# Designing a minibinder for a CCCH zinc finger protein

The target is a CCCH zinc finger protein from Lamiales, possibly a single domain of it.

Target sequence: MLLQMNGNKEFDVPSLTLKESSGLELTHDDFHDLLDEALYESDDFRMYGYKVTRCPRRYRHNWMSCPFMHFGEKARRRDPRLYNYVGILCPDHKDGMCLRGDSCVFAHGAFEHWLHPDKYRTRMCNARAFCSRRVCFFAHSVQELRQETCYPWY

Starting binder: GRQEALREARRKMREARRELREAGGDEEARARASSILDMLQLLYQIVDNEDNPEAIAQLQRVIAQ

This is the structural model for those sequences.
């Protein structure tokens, strides 16, 4: 089953099978936790969708396990494909505020900075194949290692 | 330094998780706790993986919130 809960983007969600067995019942939170876990495996989603796409769920759920953006949540990221900002932390983004707003060419906060395509998985994870992190932003193999962008003017 | 920041981050994450469980239907409290946890989990991973002064400073700022 191909899951498309995140708008028009198609993410390959391999191995995800929702199964209801006799005597066992899944709540809405349980179902969405399983879907979110599969989405966390996608590098494209981590770079371009994680806390960028507004959450399509209309009921209460565990936001800590949800990769989508919620009203009132301050972890929002500008989409790096739509906004032309670089993977350098903004020096003027204090207390979540920058006077240049969405037009700023620097990353606002940790999520915009470390999940930026210029930074994501540009260094090796020190746990390598034994990493147990649910979401890890470091490369676990040479195939995952991405070229870091250097900004000579910085 | 780095190890102290990691210890403080774990303490702050426990505190924020408790706040999230206790928030109930208070959406502002949930948003606050969820945002702090998301930032802490990201920065903890970076600081835990390497000695990165910029990431340590970012983590310390979030802990102080």
């Amino acid at each position: 089953m191909l899951l498309q809960m995140n708008g028009n983007k198609e993410f390959d969600v391999p191995s995800l099978t929702l199964k209801e067995s006799s005597g066992l019942e899944l709540t809405h939170d349980d179902f969405h936790d399983l879907l979110d876990e599969a989405l966390y495996e996608s590098d494209d989603f981590r770079m371009y969708g994680y806390k960028v796409t507004r959450c399509p769920r209309r009921y209460r759920h565990n936001w800590m396990s949800c990769p989508f953006m919620h009203f009132g949540e301050k972890a929002r990221r500008r989409d790096p494909r739509l906004y032309n900002y670089v993977g350098i932390l903004c020096p003027d983004h204090k207390d979540g505020m920058c006077l240049r707003g969405d037009s700023c060419v620097f990353a606002h906060g940790a999520f915009e900075h470390w999940l930026h395509p210029d930074k994501y998985r540009t260094r090796m994870c020190n746990a390598r194949a034994f990493c147990s992190r649910r979401v890890c932003f470091f490369a676990h193999s040479v195939q995952e290692l991405r070229q870091e962008t250097c900004y000579p003017w910085y | 330094g780095r190890q102290e920041a990691l210890r403080e981050a774990r303490r702050k994450m426990r505190e924020a998780r408790r706040e999230l469980r206790e928030a109930g239907g208070d959406e502002e409290a949930r948003a606050r706790a969820s945002s702090i946890l998301d930032m802490l989990q990201l920065l903890y991973q970076i600081v835990d993986n390497e000695d990165n002064p910029e990431a340590i400073a970012q983590l310390q700022r979030v802990i102080a919130q």

Every structure and effect on binding described here is computed rather than measured.

## Variant 1

Q: What does A16L do to the starting binder, our initial template?

A: The predicted effect is negative. Binder Ala16, in helix 1, makes no lasting contact with the target, yet with leucine there the complex cannot be modelled reliably. The contacts do not explain why.

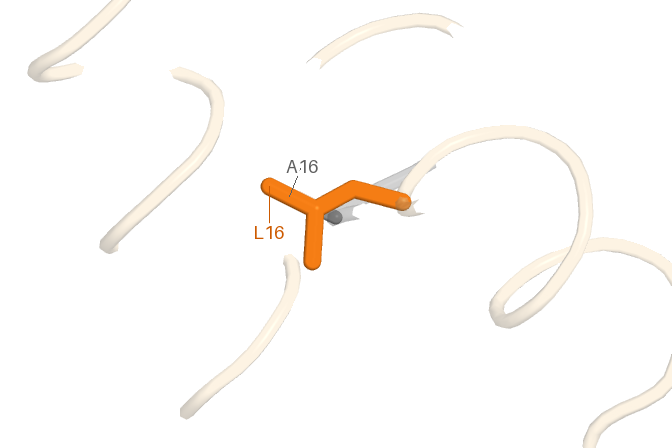
A16L, with no target residue near enough to draw; close-ups show old side chains in gray, new ones in orange and target residues in blue. Dashes in these pictures mark polar contacts in a single prediction; the text follows the consensus of the predictions, so the two can differ.

## Variant 2

Q: How does Q3R+E4R+A31R fare?

A: It is predicted to weaken binding and leaves the pose uncertain. Binder positions 3 and 4 lack stable target contacts, while Ala31 in helix 2 rests against target Trp63. Arginine may crowd that spot, but its effect cannot be separated from the others.

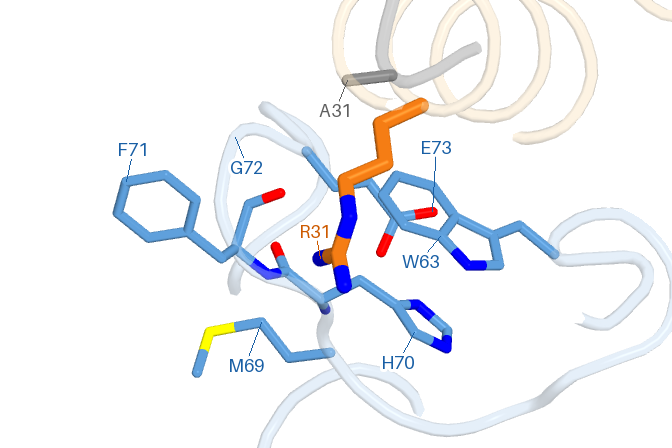
A31R overlaid on the template pose, near target Trp63, Met69 and Phe71.

## Variant 3

Q: What happens with L43A?

A: This mutation is predicted to be damaging. Binder Leu43, in helix 2, sits against target Ala110, and with alanine no dependable pose emerges. The shorter side chain probably gives up useful hydrophobic contact.

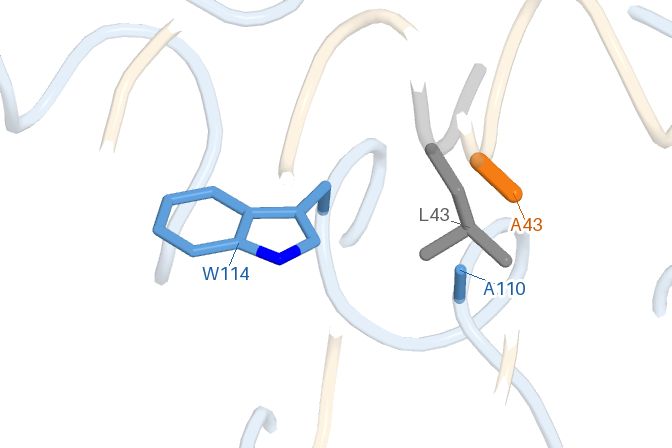
L43A beside target Ala110 and Trp114.

## Variant 4

Q: What is the effect of Q45M?

A: It is predicted to weaken binding, and the pose becomes unclear. Binder Gln45, in helix 2, lies against target Arg133, Cys136, Phe137 and Phe138, and hydrogen-bonds to the backbone of Val135 and Phe137. Methionine has no amide to make those bonds, which may matter in this template.

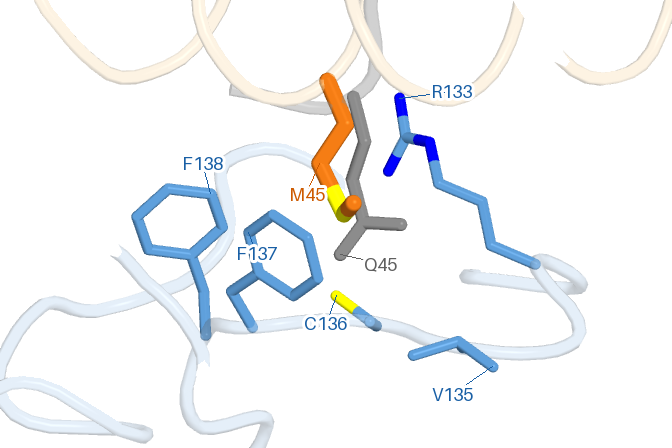
Q45M among target Arg133 and Val135 through Phe138.

## Variant 5

Q: How does D38W+E54Y+Q58A compare with the template?

A: The predicted effect is negative, with no reliable pose. Binder Asp38, in helix 2, forms a salt bridge with target Lys51 and touches Phe111, but lies near the like-charged Glu73. In helix 3, binder Glu54 and Gln58 only graze target Leu89. The two new aromatic side chains may be too bulky, though neither is tested alone.

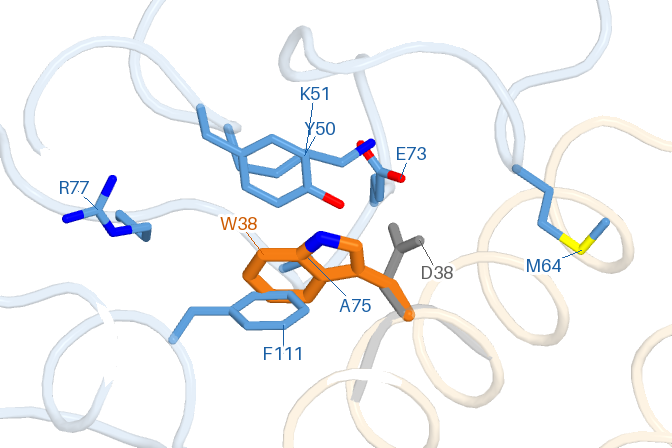
D38W overlaid on the template pose, near target Lys51, Glu73 and Phe111.

## Variant 6

Q: What comes of D38S+M39F+Q45M?

A: The combination is predicted to be damaging, and its placement is uncertain. Serine cannot keep binder Asp38's salt bridge, and phenylalanine adds a ring where binder Met39 brushes target Phe111. Q45M alone already has a negative predicted effect, so this says little about the other two.

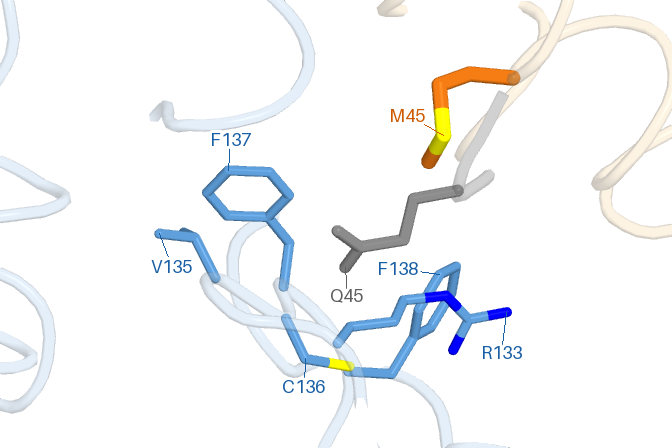
Q45M overlaid on the template pose, near target Arg133, Phe137 and Phe138.

## Variant 7

Q: What does G25K+I46V+N49H do?

A: It is predicted to weaken binding, leaving no trustworthy pose. The binder's loop residue Gly25 skims target Arg60, and Ile46 in helix 2 rests on target Trp114. Binder Asn49 hydrogen-bonds with target Met124 and Asn126 and lies against Cys125 and Phe138. Histidine may not reproduce that network, but any of the three mutations could be responsible.

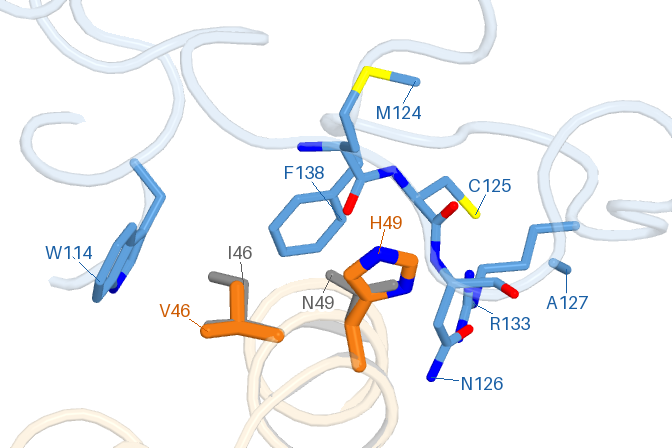
N49H and I46V overlaid on the template pose, near target Trp114, Met124, Asn126 and Phe138.

## Variant 8

Q: Where does D38S+E50G+Q58R lead?

A: The predicted effect is negative, and the pose is again unresolved. Binder Asp38 and the loop residue Glu50 pair with target Lys51 and Arg123 respectively. Removing both acids, while adding a positive charge near target Leu89 and Ala110, plausibly worsens the charge match.

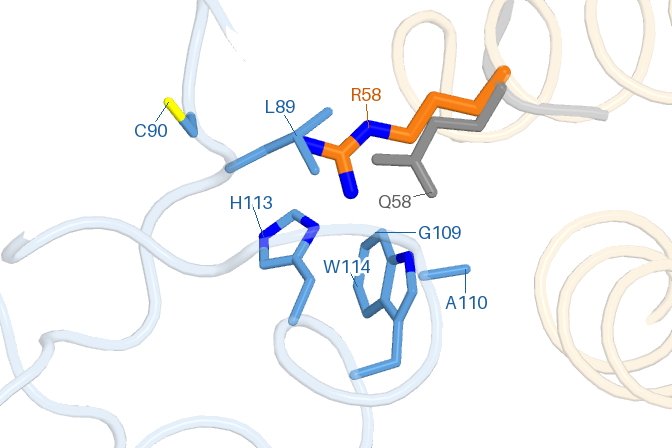
Q58R overlaid on the template pose, near target Leu89, Ala110 and His113.

## Variant 9

Q: What about M39Y+L43R+D48S?

A: These helix 2 mutations are together predicted to be damaging, with no dependable pose. Tyrosine adds a ring near target Phe111, arginine replaces a hydrophobic contact with target Ala110, and serine cannot keep binder Asp48's salt bridge to target Arg133. Their separate effects are unknown.

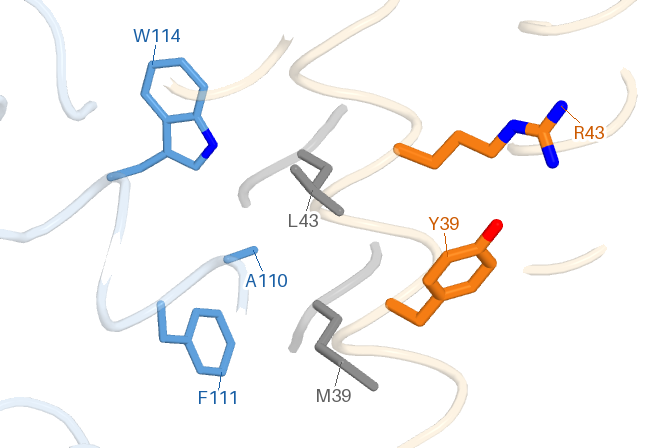
M39Y and L43R overlaid on the template pose, near target Ala110, Phe111 and Trp114.

## Variant 10

Q: How does R30M+D38A+I46G fare?

A: It is predicted to strengthen binding greatly and becomes the template. Two like-charge pairings disappear: binder Arg30 with target Arg60, and binder Asp38 with target Glu73. The price includes Arg30's hydrogen bond to target His61 and Asp38's salt bridge. Met30 has no lasting contact, Ala38 grazes target Met64, and Gly46 lightly touches target Trp114 and Phe138.

The binder also shifts. Its Glu50 gains a hydrogen bond to target Trp114 and a salt bridge to Lys119, and its Asn52 bonds to target His113. Binder Leu37 and Leu43 lose their packing on target Met64 and Ala110, and Gln45 its bond to target Val135. Less repulsion and smaller side chains may permit this new fit, but no single mutation can be credited.

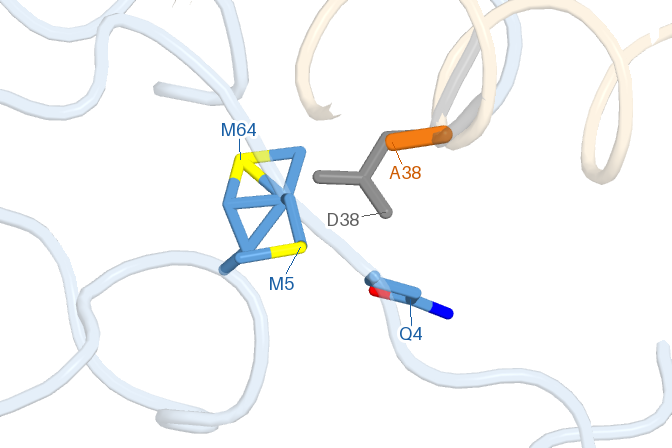
D38A with the previous binder overlaid on the new pose, near target Gln4, Met5 and Met64.

## Variant 11

Q: What does M39E+Q41K+Q45M do to this template?

A: It is predicted to be tolerated, with no clear change, so the template stays. Binder positions 39 and 41 lack stable target contacts before and after. Met45 still lies against target Arg133, Cys136 and Phe137, but loses the Phe138 contact and the hydrogen bond to Phe137. Compared with variant 4, the new pose or the accompanying mutations may be cushioning the loss.

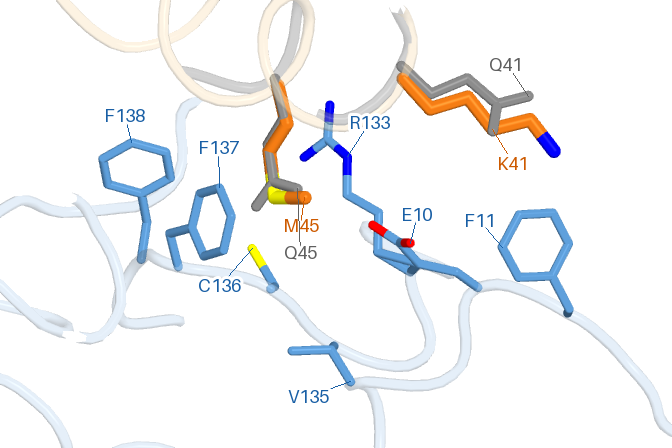
Q45M and Q41K near target Glu10, Phe11, Arg133 and Phe137.

## Variant 12

Q: What is the effect of D48E?

A: The predicted effect is neutral, and the mutation is not kept. Binder residue 48 retains its backbone hydrogen bond to target Asn126, and the longer glutamate reaches Arg133, restoring a salt bridge absent from this template. Meanwhile binder Gln45 loses contact with target Phe138, so the changes may cancel.

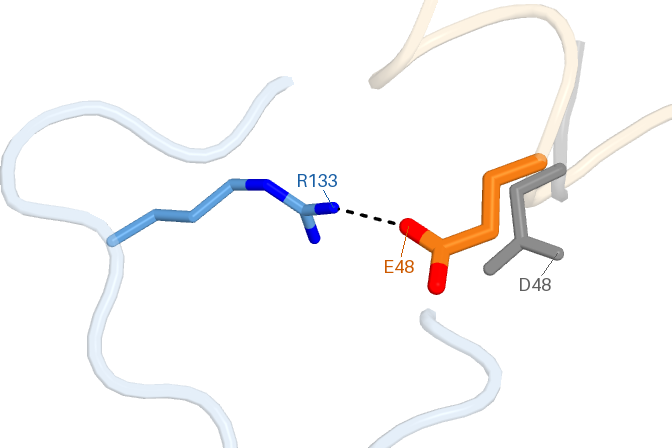
D48E beside target Arg133.

## Variant 13

Q: What happens with E54F?

A: It is predicted to weaken binding sharply. In this template, binder Glu54 lies against target Leu89 and Pro91. Phenylalanine keeps only the Leu89 contact, and the pose moves. Although the patch is hydrophobic, a rigid ring seems to fit it less well than flexible glutamate, consistent with the tyrosine in variant 5.

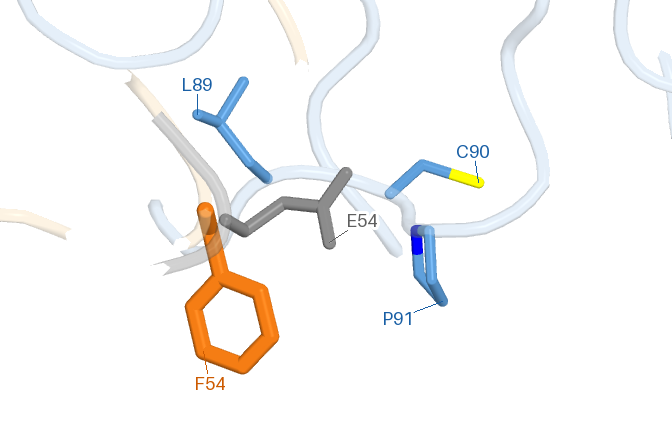
E54F beside target Leu89, Cys90 and Pro91.

## Variant 14

Q: How does R17K+E27P+E50P compare?

A: The predicted effect is strongly negative, with no reliable pose. Binder Arg17 and Glu27 have no lasting target contacts, but proline at 50 cannot keep the bonds to target Trp114 and Lys119. Either proline could also distort the binder's backbone, so the cause is uncertain.

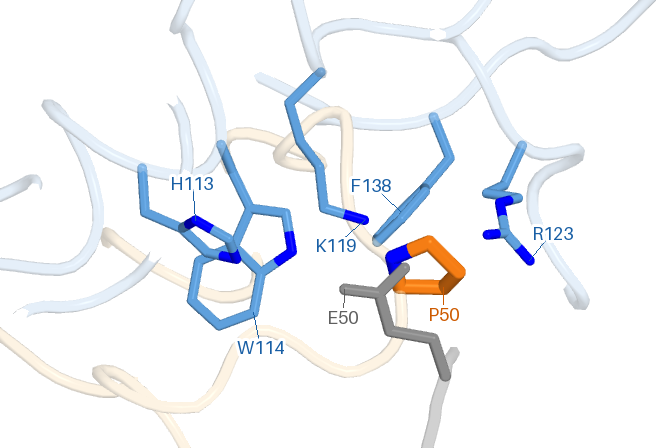
E50P overlaid on the template pose, near target Trp114, Lys119 and Arg123.

## Variant 15

Q: What comes of M30H+E50W+R61D?

A: It is predicted to be severely damaging and leaves the pose undefined. Binder Met30 has no stable target contact, while Arg61 in helix 3 lies along target Lys94. Tryptophan at 50 removes the charge that pairs with target Lys119. All three variants replacing Glu50 fare worse, suggesting that the acid matters, though each carries other mutations.

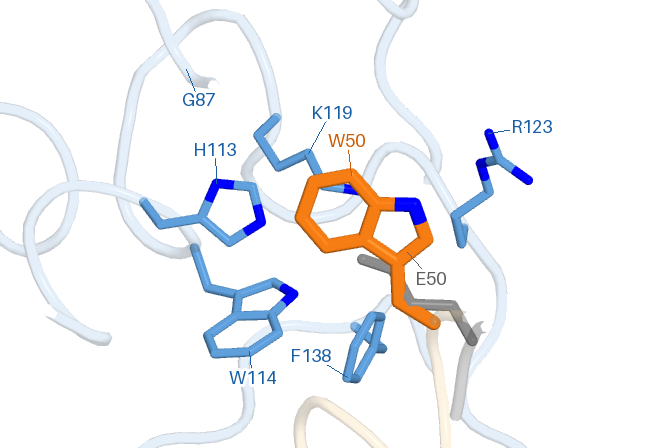
E50W overlaid on the template pose, near target Trp114, Lys119 and Arg123.

## Variant 16

Q: What does M39E do alone?

A: It is predicted to be advantageous and becomes the template. Neither methionine nor glutamate at binder position 39 contacts the target consistently, but binder Glu50 now packs against target Arg123. The benefit may be indirect, and the contacts do not reveal how it arises. In variant 11, Q41K, Q45M or both apparently offset it.

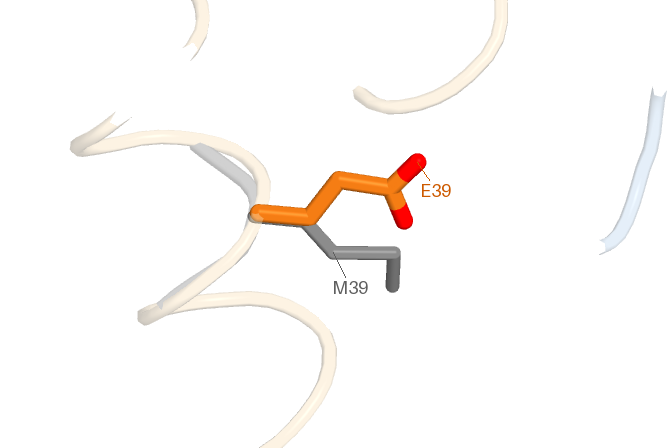
M39E, with no target residue near enough to draw.

## What the predictions favor

The best design carries R30M+D38A+M39E+I46G. It is predicted to bind far better than the starting binder, with a confidently modelled interface.

Final sequence: GRQEALREARRKMREARRELREAGGDEEAMARASSILAELQLLYQGVDNEDNPEAIAQLQRVIAQ

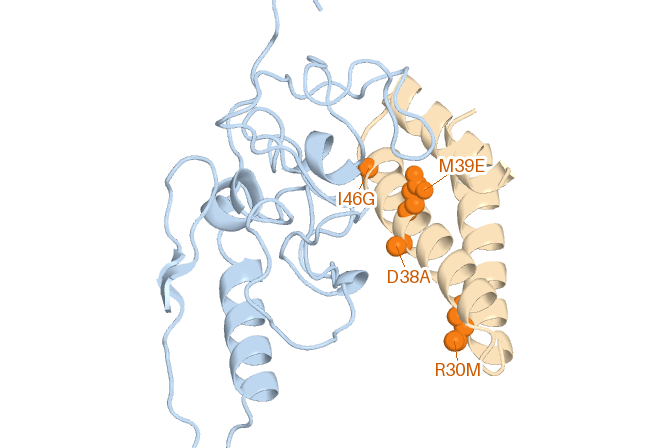
The final complex, with the target in pale blue, the binder in pale orange and side chains that differ from the start as orange spheres.

Along binder helix 2, the predictions favor leucines at 42 and 43, which cover target Ala110, Phe111 and Trp114, and amides at 45 and 49, which bond to the backbone of target Phe137 and Asn126. Position 48 accepts either acid. In the following loop, Glu50 pairs with target Lys119 and Arg123 and bonds to Trp114, while Asn52 bonds to target His113. In helix 3, Glu54 and Gln58 lie against target Leu89, Ala55 against Trp114 and Arg61 against Lys94.

Small side chains at binder 38 and 46 with an uncharged residue at 30 are favored as a set, and glutamate at 39 adds a further predicted gain. The predictions argue against aromatic rings at 54 and, less conclusively, against replacing Leu43 or Glu50 or placing like charges near target Arg60 and Glu73.